# Antibody Fv designs against an actinomycete cupin domain protein

The target is an (S)-ureidoglycine aminohydrolase cupin domain-containing protein from Actinomycetes.

Target sequence: MTDHLLAPNAVLQGADVALADNPLAPEDVVAGSPRSGIVSLAAVGDTEVGVWELGVGVVQDTEVDEAFVVLSGEATVDFADGTPSLELRAGSIGRLAAGARTTWTVRETLRKVYVA

Starting Fv, with the heavy and light chains each numbered sequentially: VH: QVQLQESGPGLVKPSETLSLTCTVSGGSDDNIIELWGWIRQPPGKGLEWIGSIVHSDLYMYNPSLKSRVTISVDTSKNQFSLKMNSMTAADTAVYYCARREVSKRFLRSDNDRNNKFYWGQGTLVTVSS VL: QSALTQPPSVSGAPGQRVAISCTGSSANSEDWGWVHWYQQLPRTAPKLLIYGADERLSGVPDRFSGSQSGTSASLVITGLQPEDEADYFCQSTDYKEDQQVFGTGTKVTVL

In silico complex, binder last:
């Protein structure tokens, strides 16, 4: 049995979901001391639905193919390839391409639901 | 090439407010994350981080100094500023501005090209009656 | 209070090896970021030599090397030269106290 925190025909409040520690590599932290958390909630078809969080600071990352909805927080996502930056706040719906190299400037701890 | 120049008074009376400005010259391209920092060094002692501004937007302060320090940036004037209230003799130090540029375009494994580091020459601030 | 402790001084003759330690006050290695190393020549601003524990910046001689394990880091100078006489500072981020911390400093004397 694959254990899912979100069973079929059920609901969770994303703001209240407990997250597991998601350690950041020190070389990826540009500024501050942000902490990251993540949890998988469910598999829907071949996709994973989960909650992710990143604290205040600046972090560089390489992305996977995902869509997301921001629940809370404020951040800017810059792209190495010159793609226009994303300005994220509660209610933002976004998409990240696999392999995109990003810089996240988190001004308020950002929590999002992702589908990847 | 980027150059940093600190300016401000060399002498401050006890309890008064220090005001320093760092002027940047030389250009960097638009595809960077810029970090500004103020650091101080009392004569004959080590370095103390005062505070930083990241990307003109995220402010971070040394917790022991935060109650009396304000840092700011004015991008239209290429200026990074420090204001420190309630100066005492313990605040006598050389004050440095510093700048780090992090490129958005390079892999992080190429740190020399991804990160550029600049320091001003420093300015001595003496707190005395 | 966060601290990075270094020996106050080390010395060596030209051609010798010297090592400078940098030890974090918190016993948890997770509390500290990568250690960076600065050289400060007399009456000048600090200059970054080593970034991210072991990455030499362009123009830094390969006789300088860095390493980090647990709560401790080391800067090693092999083949010591007279121009290496300077103060050396480590620097890291204390993730528990959310601040940047400079080491206490080490004076390297070339005999």
């Amino acid at each position: 049995m694959t254990d899912h925190l979100l069973a079929p025909n059920a609901v969770l409040q994303g703001a209240d979901v407990a997250l597991a520690d998601n350690p950041l590599a020190p070389e990826d932290v540009v500024a501050g001391s942000p902490r990251s958390g993540i949890v998988s909630l469910a598999a829907v078809g071949d996709t994973e639905v989960g909650v992710w969080e990143l604290g205040v600071g600046v972090v560089q990352d390489t992305e996977v193919d995902e869509a997301f909805v921001v629940l809370s927080g404020e951040a800017t996502v810059d792209f190495a390839d010159g793609t226009p930056s994303l300005e994220l706040r509660a209610g933002s719906i976004g998409r990240l391409a696999a392999g995109a190299r990003t810089t996240w400037t988190v001004r308020e701890t950002l929590r999002k639901v992702y589908v990847a | 090439q980027v150059q940093l120049q600190e300016s401000g008074p060399g002498l401050v009376k006890p309890s008064e407010t220090l005001s320093l400005t760092c002027t940047v010259s030389g250009g960097s391209d638009d595809n960077i994350i810029e970090l500004w920092g103020w650091i101080r060094q009392p004569p004959g002692k080590g370095l103390e981080w005062i505070g930083s501004i990241v990307h003109s937007d995220l402010y971070m302060y040394n917790p022991s100094l935060k109650s009396r320090v304000t840092i700011s940036v004015d991008t239209s004037k290429n200026q990074f500023s420090l204001k420190m209230n309630s100066m005492t003799a313990a605040d006598t130090a050389v004050y440095y501005c510093a700048r780090r540029e992090v490129s958005k375009r390079f892999l992080r494994s190429d740190n020399d090209r991804n990160n550029k580091f600049y320091w001003g020459q420093g300015t001595l601030v003496t707190v005395s009656s | 209070q966060s601290a990075l402790t270094q020996p106050p001084s080390v010395s060596g003759a030209p051609g010798q090896r010297v090592a400078i330690s940098c030890t974090g006050s918190s016993a948890n290695s997770e509390d500290w970021g990568w250690v960076h190393w600065y050289q400060q020549l007399p009456r000048t601003a600090p200059k970054l030599l080593i970034y991210g524990a072991d990455e030499r910046l362009s123009g830094v001689p390969d006789r300088f090397s860095g390493s980090q394990s647990g709560t401790s880091a080391s800067l090693v100078i092999t083949g010591l030269q007279p121009e290496d006489e300077a103060d050396y500072f480590c620097q890291s981020t204390d993730y528990k106290e959310d601040q940047q911390v400079f080491g206490t400093g080490t004076k390297v004397t070339v005999l």

Every structure and outcome here is a computational prediction, and none has been measured at the bench.

Design 1. The light Tyr95Lys mutation is predicted to leave affinity for the target about where it was. In CDR-L3, Tyr95 rests against Ser33 in a target loop, and the lysine does the same. Hydrogen bonds also appear from heavy Asn31 to the backbone of target Ala80 and from light Asp98 to the backbone of target Ser33, with no net benefit. The contact at light 95 apparently does not need an aromatic ring. The starting design remains the parent.

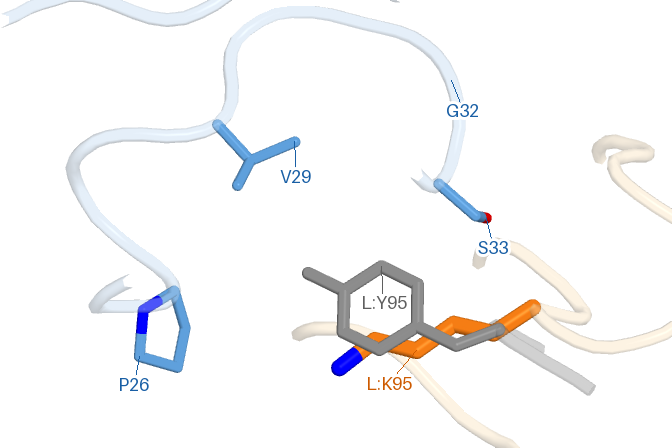
Light Tyr95Lys near target Pro26, Val29, Gly32 and Ser33, with the old side chain gray, the new one orange and the target's residues blue. The close-ups each come from a single predicted structure, whose polar contacts are dashed; the text counts only contacts that most of the models share.

Design 2. With heavy Val102Thr introduced, predicted affinity falls. Val102, in CDR-H3, makes a hydrophobic contact with Val30 in a target loop, and with threonine there the complex can no longer be modelled with confidence. Threonine is nearly the same shape as valine but has a hydroxyl in place of a methyl group, which suggests that polarity is unwelcome against this nonpolar target side chain. Valine stays.

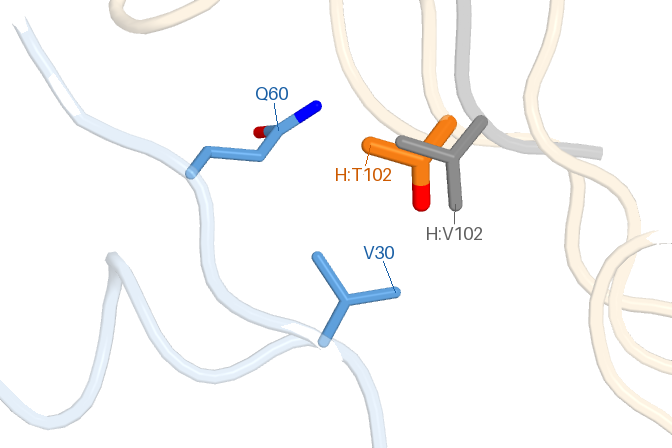
Heavy Val102Thr with target Val30 and Gln60.

Design 3. Light Asp98Leu versus the parent: the predicted advantage in binding goes to the parent. Asp98, in CDR-L3, hydrogen bonds to target Ser33. A leucine side chain cannot do this, and the variant's placement on the target becomes uncertain. The lost polar contact is a plausible cause, though no dependable structure confirms it. The mutation is dropped.

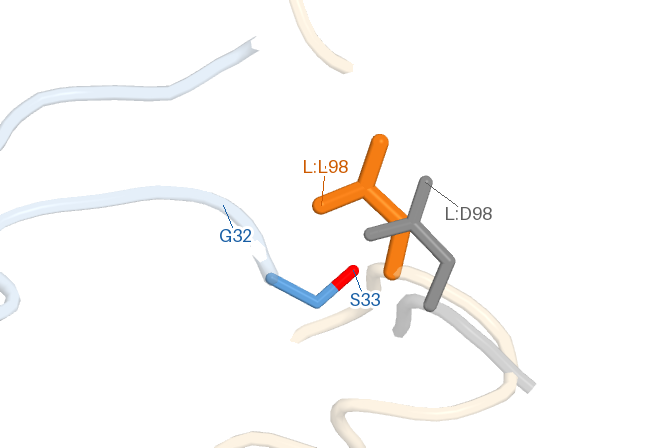
Light Asp98Leu with target Gly32 and Ser33.

Design 4. The heavy Leu35Arg variant, modelled with the target, appears to be a weaker binder. Leu35, in CDR-H1, lies against target Val30, the same residue that heavy Val102 touches. The arginine variant gives no reliable binding arrangement. A long, charged side chain is probably hard to accommodate in this hydrophobic contact, where it would have to shed water. The parent keeps its leucine.

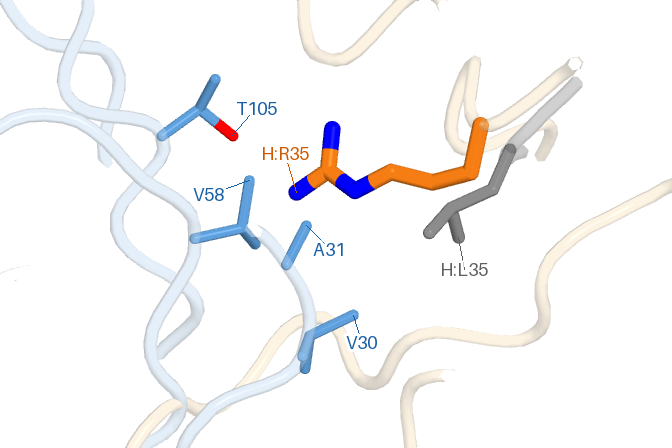
Heavy Leu35Arg, laid onto the parent's pose, with target Val30, Ala31, Val58 and Thr105.

Design 5. In terms of binding, heavy Leu107Pro presumably puts the Fv on par with the parent. This CDR-H3 residue only grazes target Arg101, whether it is leucine or proline. There seems to be little side-chain contact to lose, and the loop appears to tolerate proline's restricted backbone. The parent is unchanged.

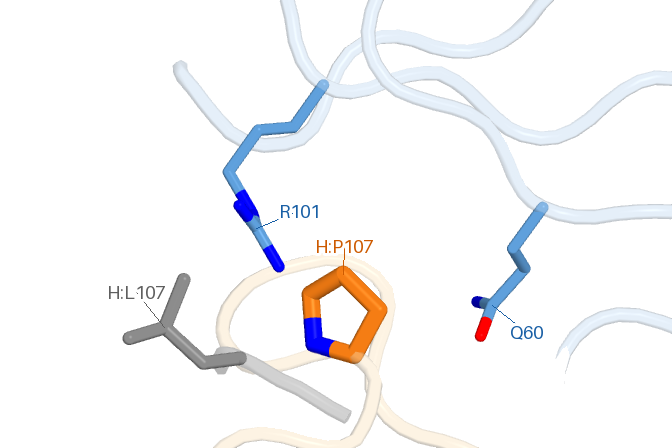
Heavy Leu107Pro with target Gln60 and Arg101.

Design 6. With heavy Arg108Lys, the Fv is predicted to rank alongside the parent as a binder. Arg108, in CDR-H3, leans on Asp28 in a helical stretch of the target and forms a salt bridge with it. Lysine gives up the packing but preserves the salt bridge, so the positive charge seems to matter more than the group that carries it. Arginine is retained.

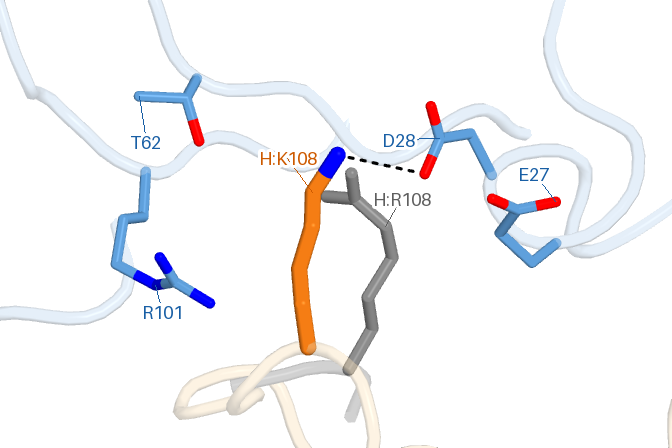
Heavy Arg108Lys with target Glu27, Asp28, Thr62 and Arg101.

Design 7. The heavy Val102Tyr mutation compromises predicted affinity. The parent's contact between Val102 and target Val30 gives way to a complex whose arrangement is uncertain. Tyrosine offers plenty of nonpolar surface, but it is much larger than valine and ends in a hydroxyl. Taken with the threonine result, this suggests that the position needs a side chain that is both compact and nonpolar. Valine stays again.

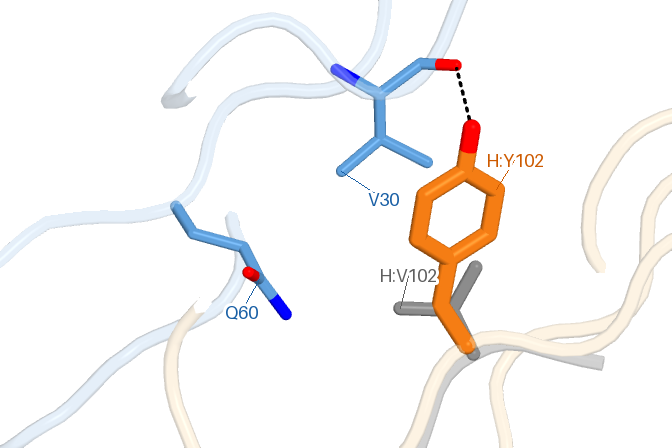
Heavy Val102Tyr with target Val30 and Gln60.

Design 8. With light Trp34Leu introduced, predicted affinity rises. Trp34, a framework residue, sits against Pro26 and Glu27 in the target's helical stretch and hydrogen bonds to Glu27. Leucine keeps the packing against both and loses the hydrogen bond, so the contacts alone do not explain the gain. The smaller side chain may simply fit this surface more easily, and the hydrogen bond appears dispensable. This design becomes the parent.

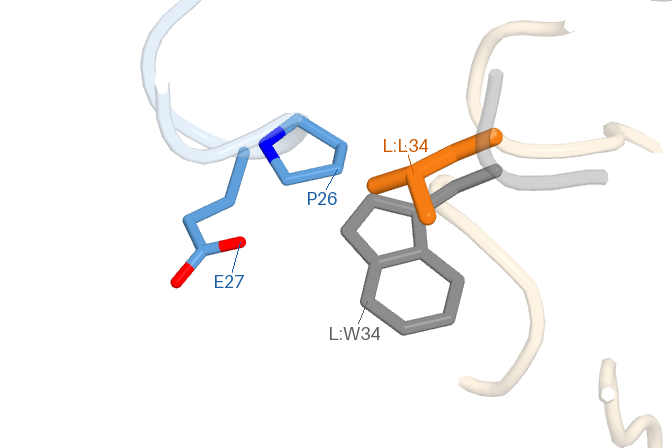
Light Trp34Leu with target Pro26 and Glu27.

Design 9. Light Lys96Thr versus the new parent: a tie in predicted binding. Lys96, in CDR-L3, just brushes target Arg35, and threonine makes no consistent contact with the target. Elsewhere, the backbone of heavy Phe106 picks up a hydrogen bond to target Arg101. Removing a positive charge near an arginine might be expected to help, but the contact is probably too marginal to matter. The mutation is not carried forward.

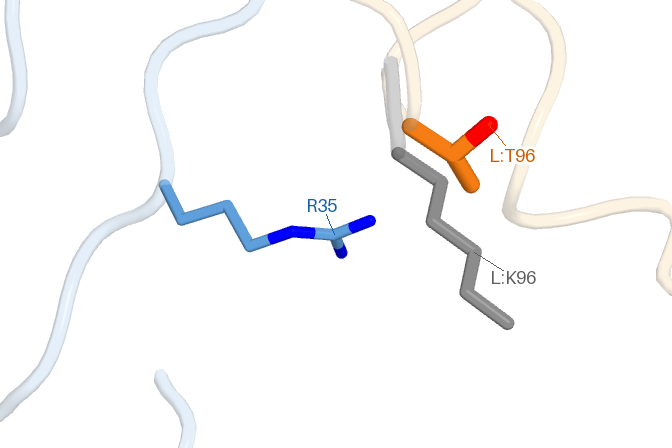
Light Lys96Thr with target Arg35.

Design 10. The heavy Asp57Arg variant, modelled with the target, seems no different from the parent as a binder. Asp57, in CDR-H2, lies against target Arg107 and forms a salt bridge with it. Arginine still touches that residue, now bringing like charges together, but it also packs against and hydrogen bonds to target Thr76 and forms a salt bridge with target Glu87. Elsewhere, heavy Asn31 gains a hydrogen bond to the backbone of target Ala80, heavy Ile33 meets target Asp78 and heavy Lys104 meets target Ala80, while heavy Leu58 leaves target Val56. Gains and losses may cancel, with this mixed-charge surface offering a partner for either sign. Aspartate is kept.

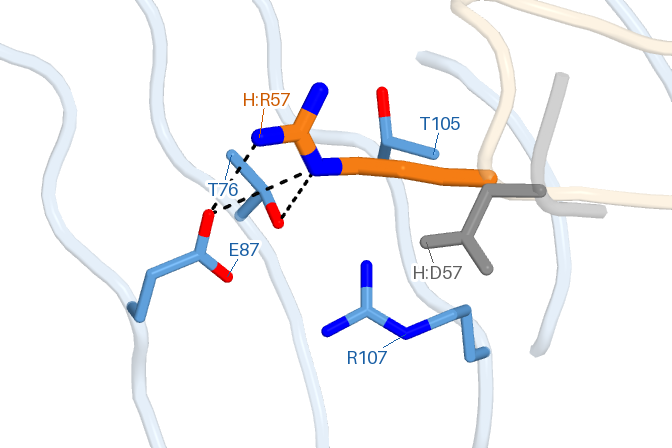
Heavy Asp57Arg with target Thr76, Glu87, Thr105 and Arg107.

Design 11. In terms of binding, heavy Phe106Trp is predicted to make the Fv far superior to the parent. Phe106, in CDR-H3, rests on target Gln60. Tryptophan holds that contact and spreads across target Asp61, Arg101 and Thr102, so that it spans separate strand segments. It also hydrogen bonds to target Thr103 and to the backbone of target Thr102, while its own backbone bonds to target Arg101. The indole is broader than a phenyl ring and carries an NH donor, which likely suits a patch rich in polar groups. This design becomes the parent.

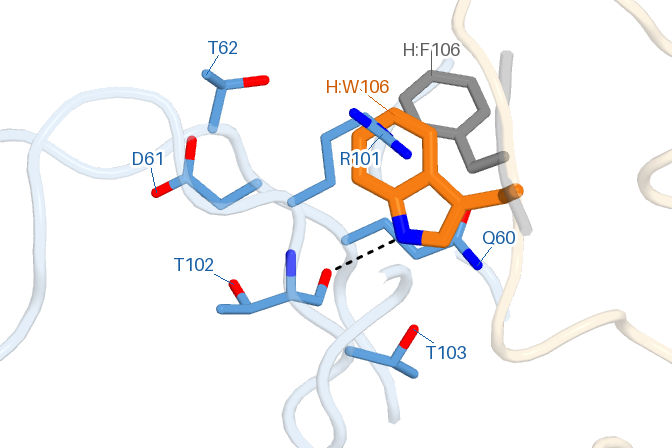
Heavy Phe106Trp with target Gln60, Asp61, Thr62, Arg101, Thr102 and Thr103.

Design 12. With heavy Asn115Arg, the Fv likely ranks below the parent as a binder. Neither asparagine nor arginine at this CDR-H3 position keeps a lasting contact with the target, so the contacts do not account for the drop. An indirect effect is possible, such as extra bulk and charge disturbing a loop already rich in basic residues. The mutation is dropped.

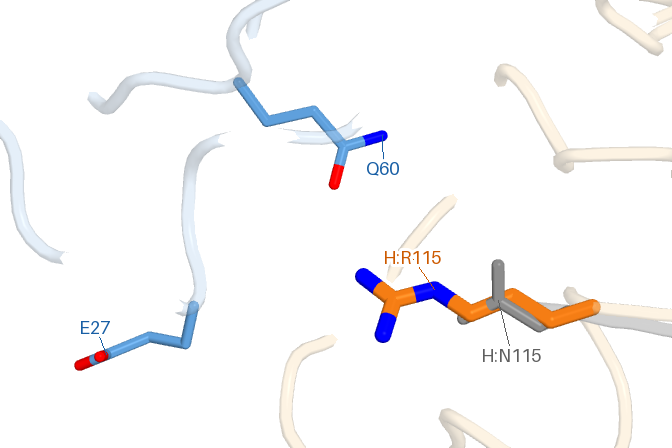
Heavy Asn115Arg with target Glu27 and Gln60.

Design 13. The heavy Val102Ser mutation lowers predicted affinity. Where valine sits firmly against target Val30, serine makes only glancing contact with it and with target Gln60. Being smaller and polar, serine probably leaves the hydrophobic contact unfilled. Threonine, tyrosine and serine all bring a hydroxyl, and all fare worse despite their different sizes, consistent with a need for a snug nonpolar side chain. Valine remains.

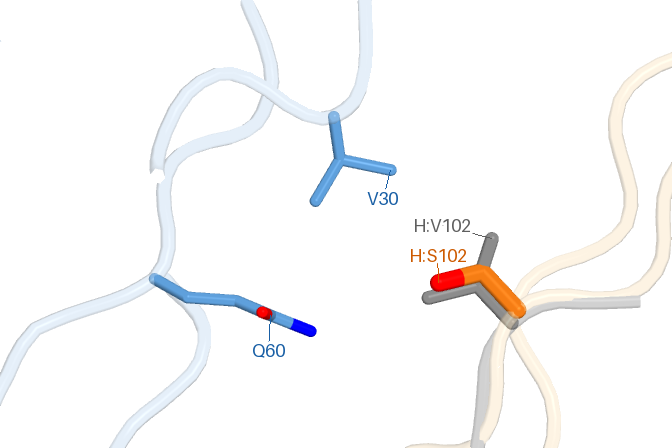
Heavy Val102Ser with target Val30 and Gln60.

Design 14. With heavy Arg108Tyr introduced, computed affinity declines. The salt bridge to target Asp28 disappears, and tyrosine only skims target Arg101. The backbone hydrogen bond to target Arg101 also shifts from heavy Trp106 to heavy Leu107, hinting at a small rearrangement of the loop. Since lysine kept the salt bridge and was tolerated in an earlier parent, loss of the positive charge is the likeliest explanation. Arginine stays.

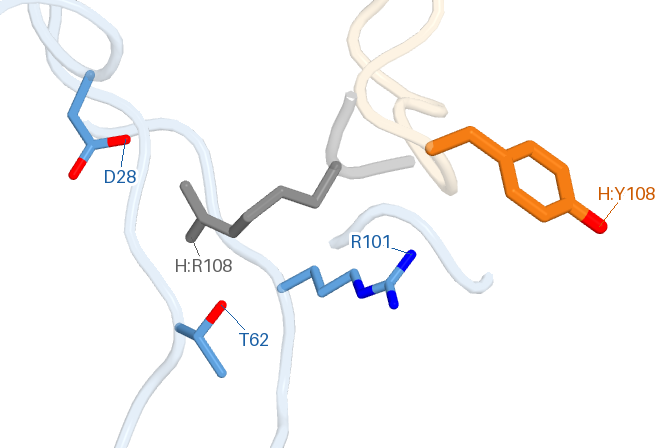
Heavy Arg108Tyr with target Asp28, Thr62 and Arg101.

Design 15. Heavy Arg105Asn versus the parent: the predicted advantage in binding goes to the variant. Heavy Arg105, in CDR-H3, lies against target Ala80, whereas asparagine hydrogen bonds to target Arg101. A short, neutral amide is plausibly a better neighbour for that arginine than another positive charge. Other contacts shift too: heavy Ile33 packs against target Asp78, and heavy His55 hydrogen bonds to it and touches target Thr105. Meanwhile heavy Leu58 leaves target Val56, and heavy Trp106 loses its hydrogen bond to target Thr103, so the gain may reflect a broader settling of the interface. The mutation is kept.

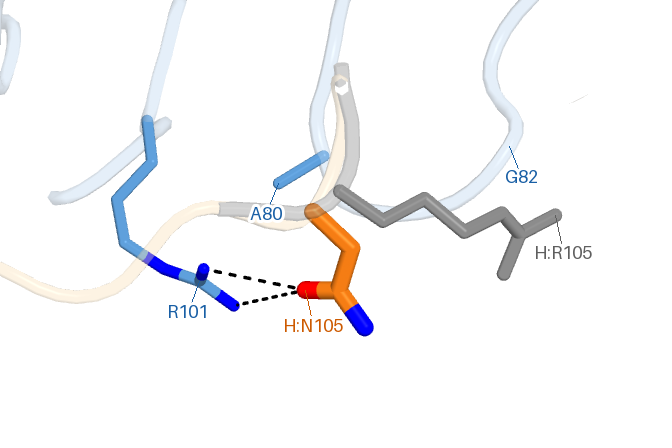
Heavy Arg105Asn with target Ala80, Gly82 and Arg101.

Design 15 is the best overall, carrying light Trp34Leu and heavy Arg105Asn/Phe106Trp. It is predicted to bind far better than the starting Fv, and its interface is modelled with confidence.

Final sequence: VH: QVQLQESGPGLVKPSETLSLTCTVSGGSDDNIIELWGWIRQPPGKGLEWIGSIVHSDLYMYNPSLKSRVTISVDTSKNQFSLKMNSMTAADTAVYYCARREVSKNWLRSDNDRNNKFYWGQGTLVTVSS VL: QSALTQPPSVSGAPGQRVAISCTGSSANSEDWGLVHWYQQLPRTAPKLLIYGADERLSGVPDRFSGSQSGTSASLVITGLQPEDEADYFCQSTDYKEDQQVFGTGTKVTVL

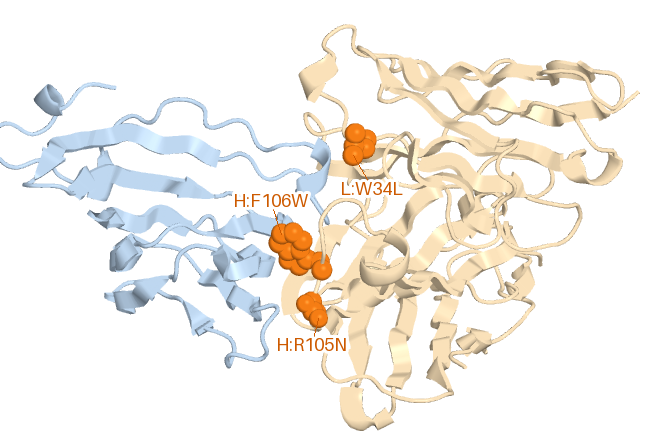
The whole final complex, with the target pale blue, the Fv pale orange and the side chains that differ from the start as orange spheres.

For this target, the predictions favor an interface carried largely by CDR-H3. They call for tryptophan at heavy 106, covering target Gln60, Asp61, Arg101 and Thr102, with a neutral hydrogen-bonding residue such as asparagine beside it at heavy 105. Heavy 102 needs a compact nonpolar side chain against target Val30, and heavy 108 needs a positive charge, arginine or lysine, for target Asp28. Outside that loop, they favor leucine over tryptophan at light 34 against target Pro26 and Glu27, leucine over arginine at heavy 35, and a hydrogen-bonding aspartate at light 98 for target Ser33.

The final model also has heavy His55 and Lys104 engaging target Asp78, and heavy Arg100 bonding to the backbone of target Val30, though these positions were never varied. Light 95 and 96 and heavy 57 and 107 tolerate the substitutions tried without predicted gain. The changes to avoid are polar, charged or oversized side chains against target Val30, loss of the partners for target Asp28 and Ser33, and arginine at heavy 115.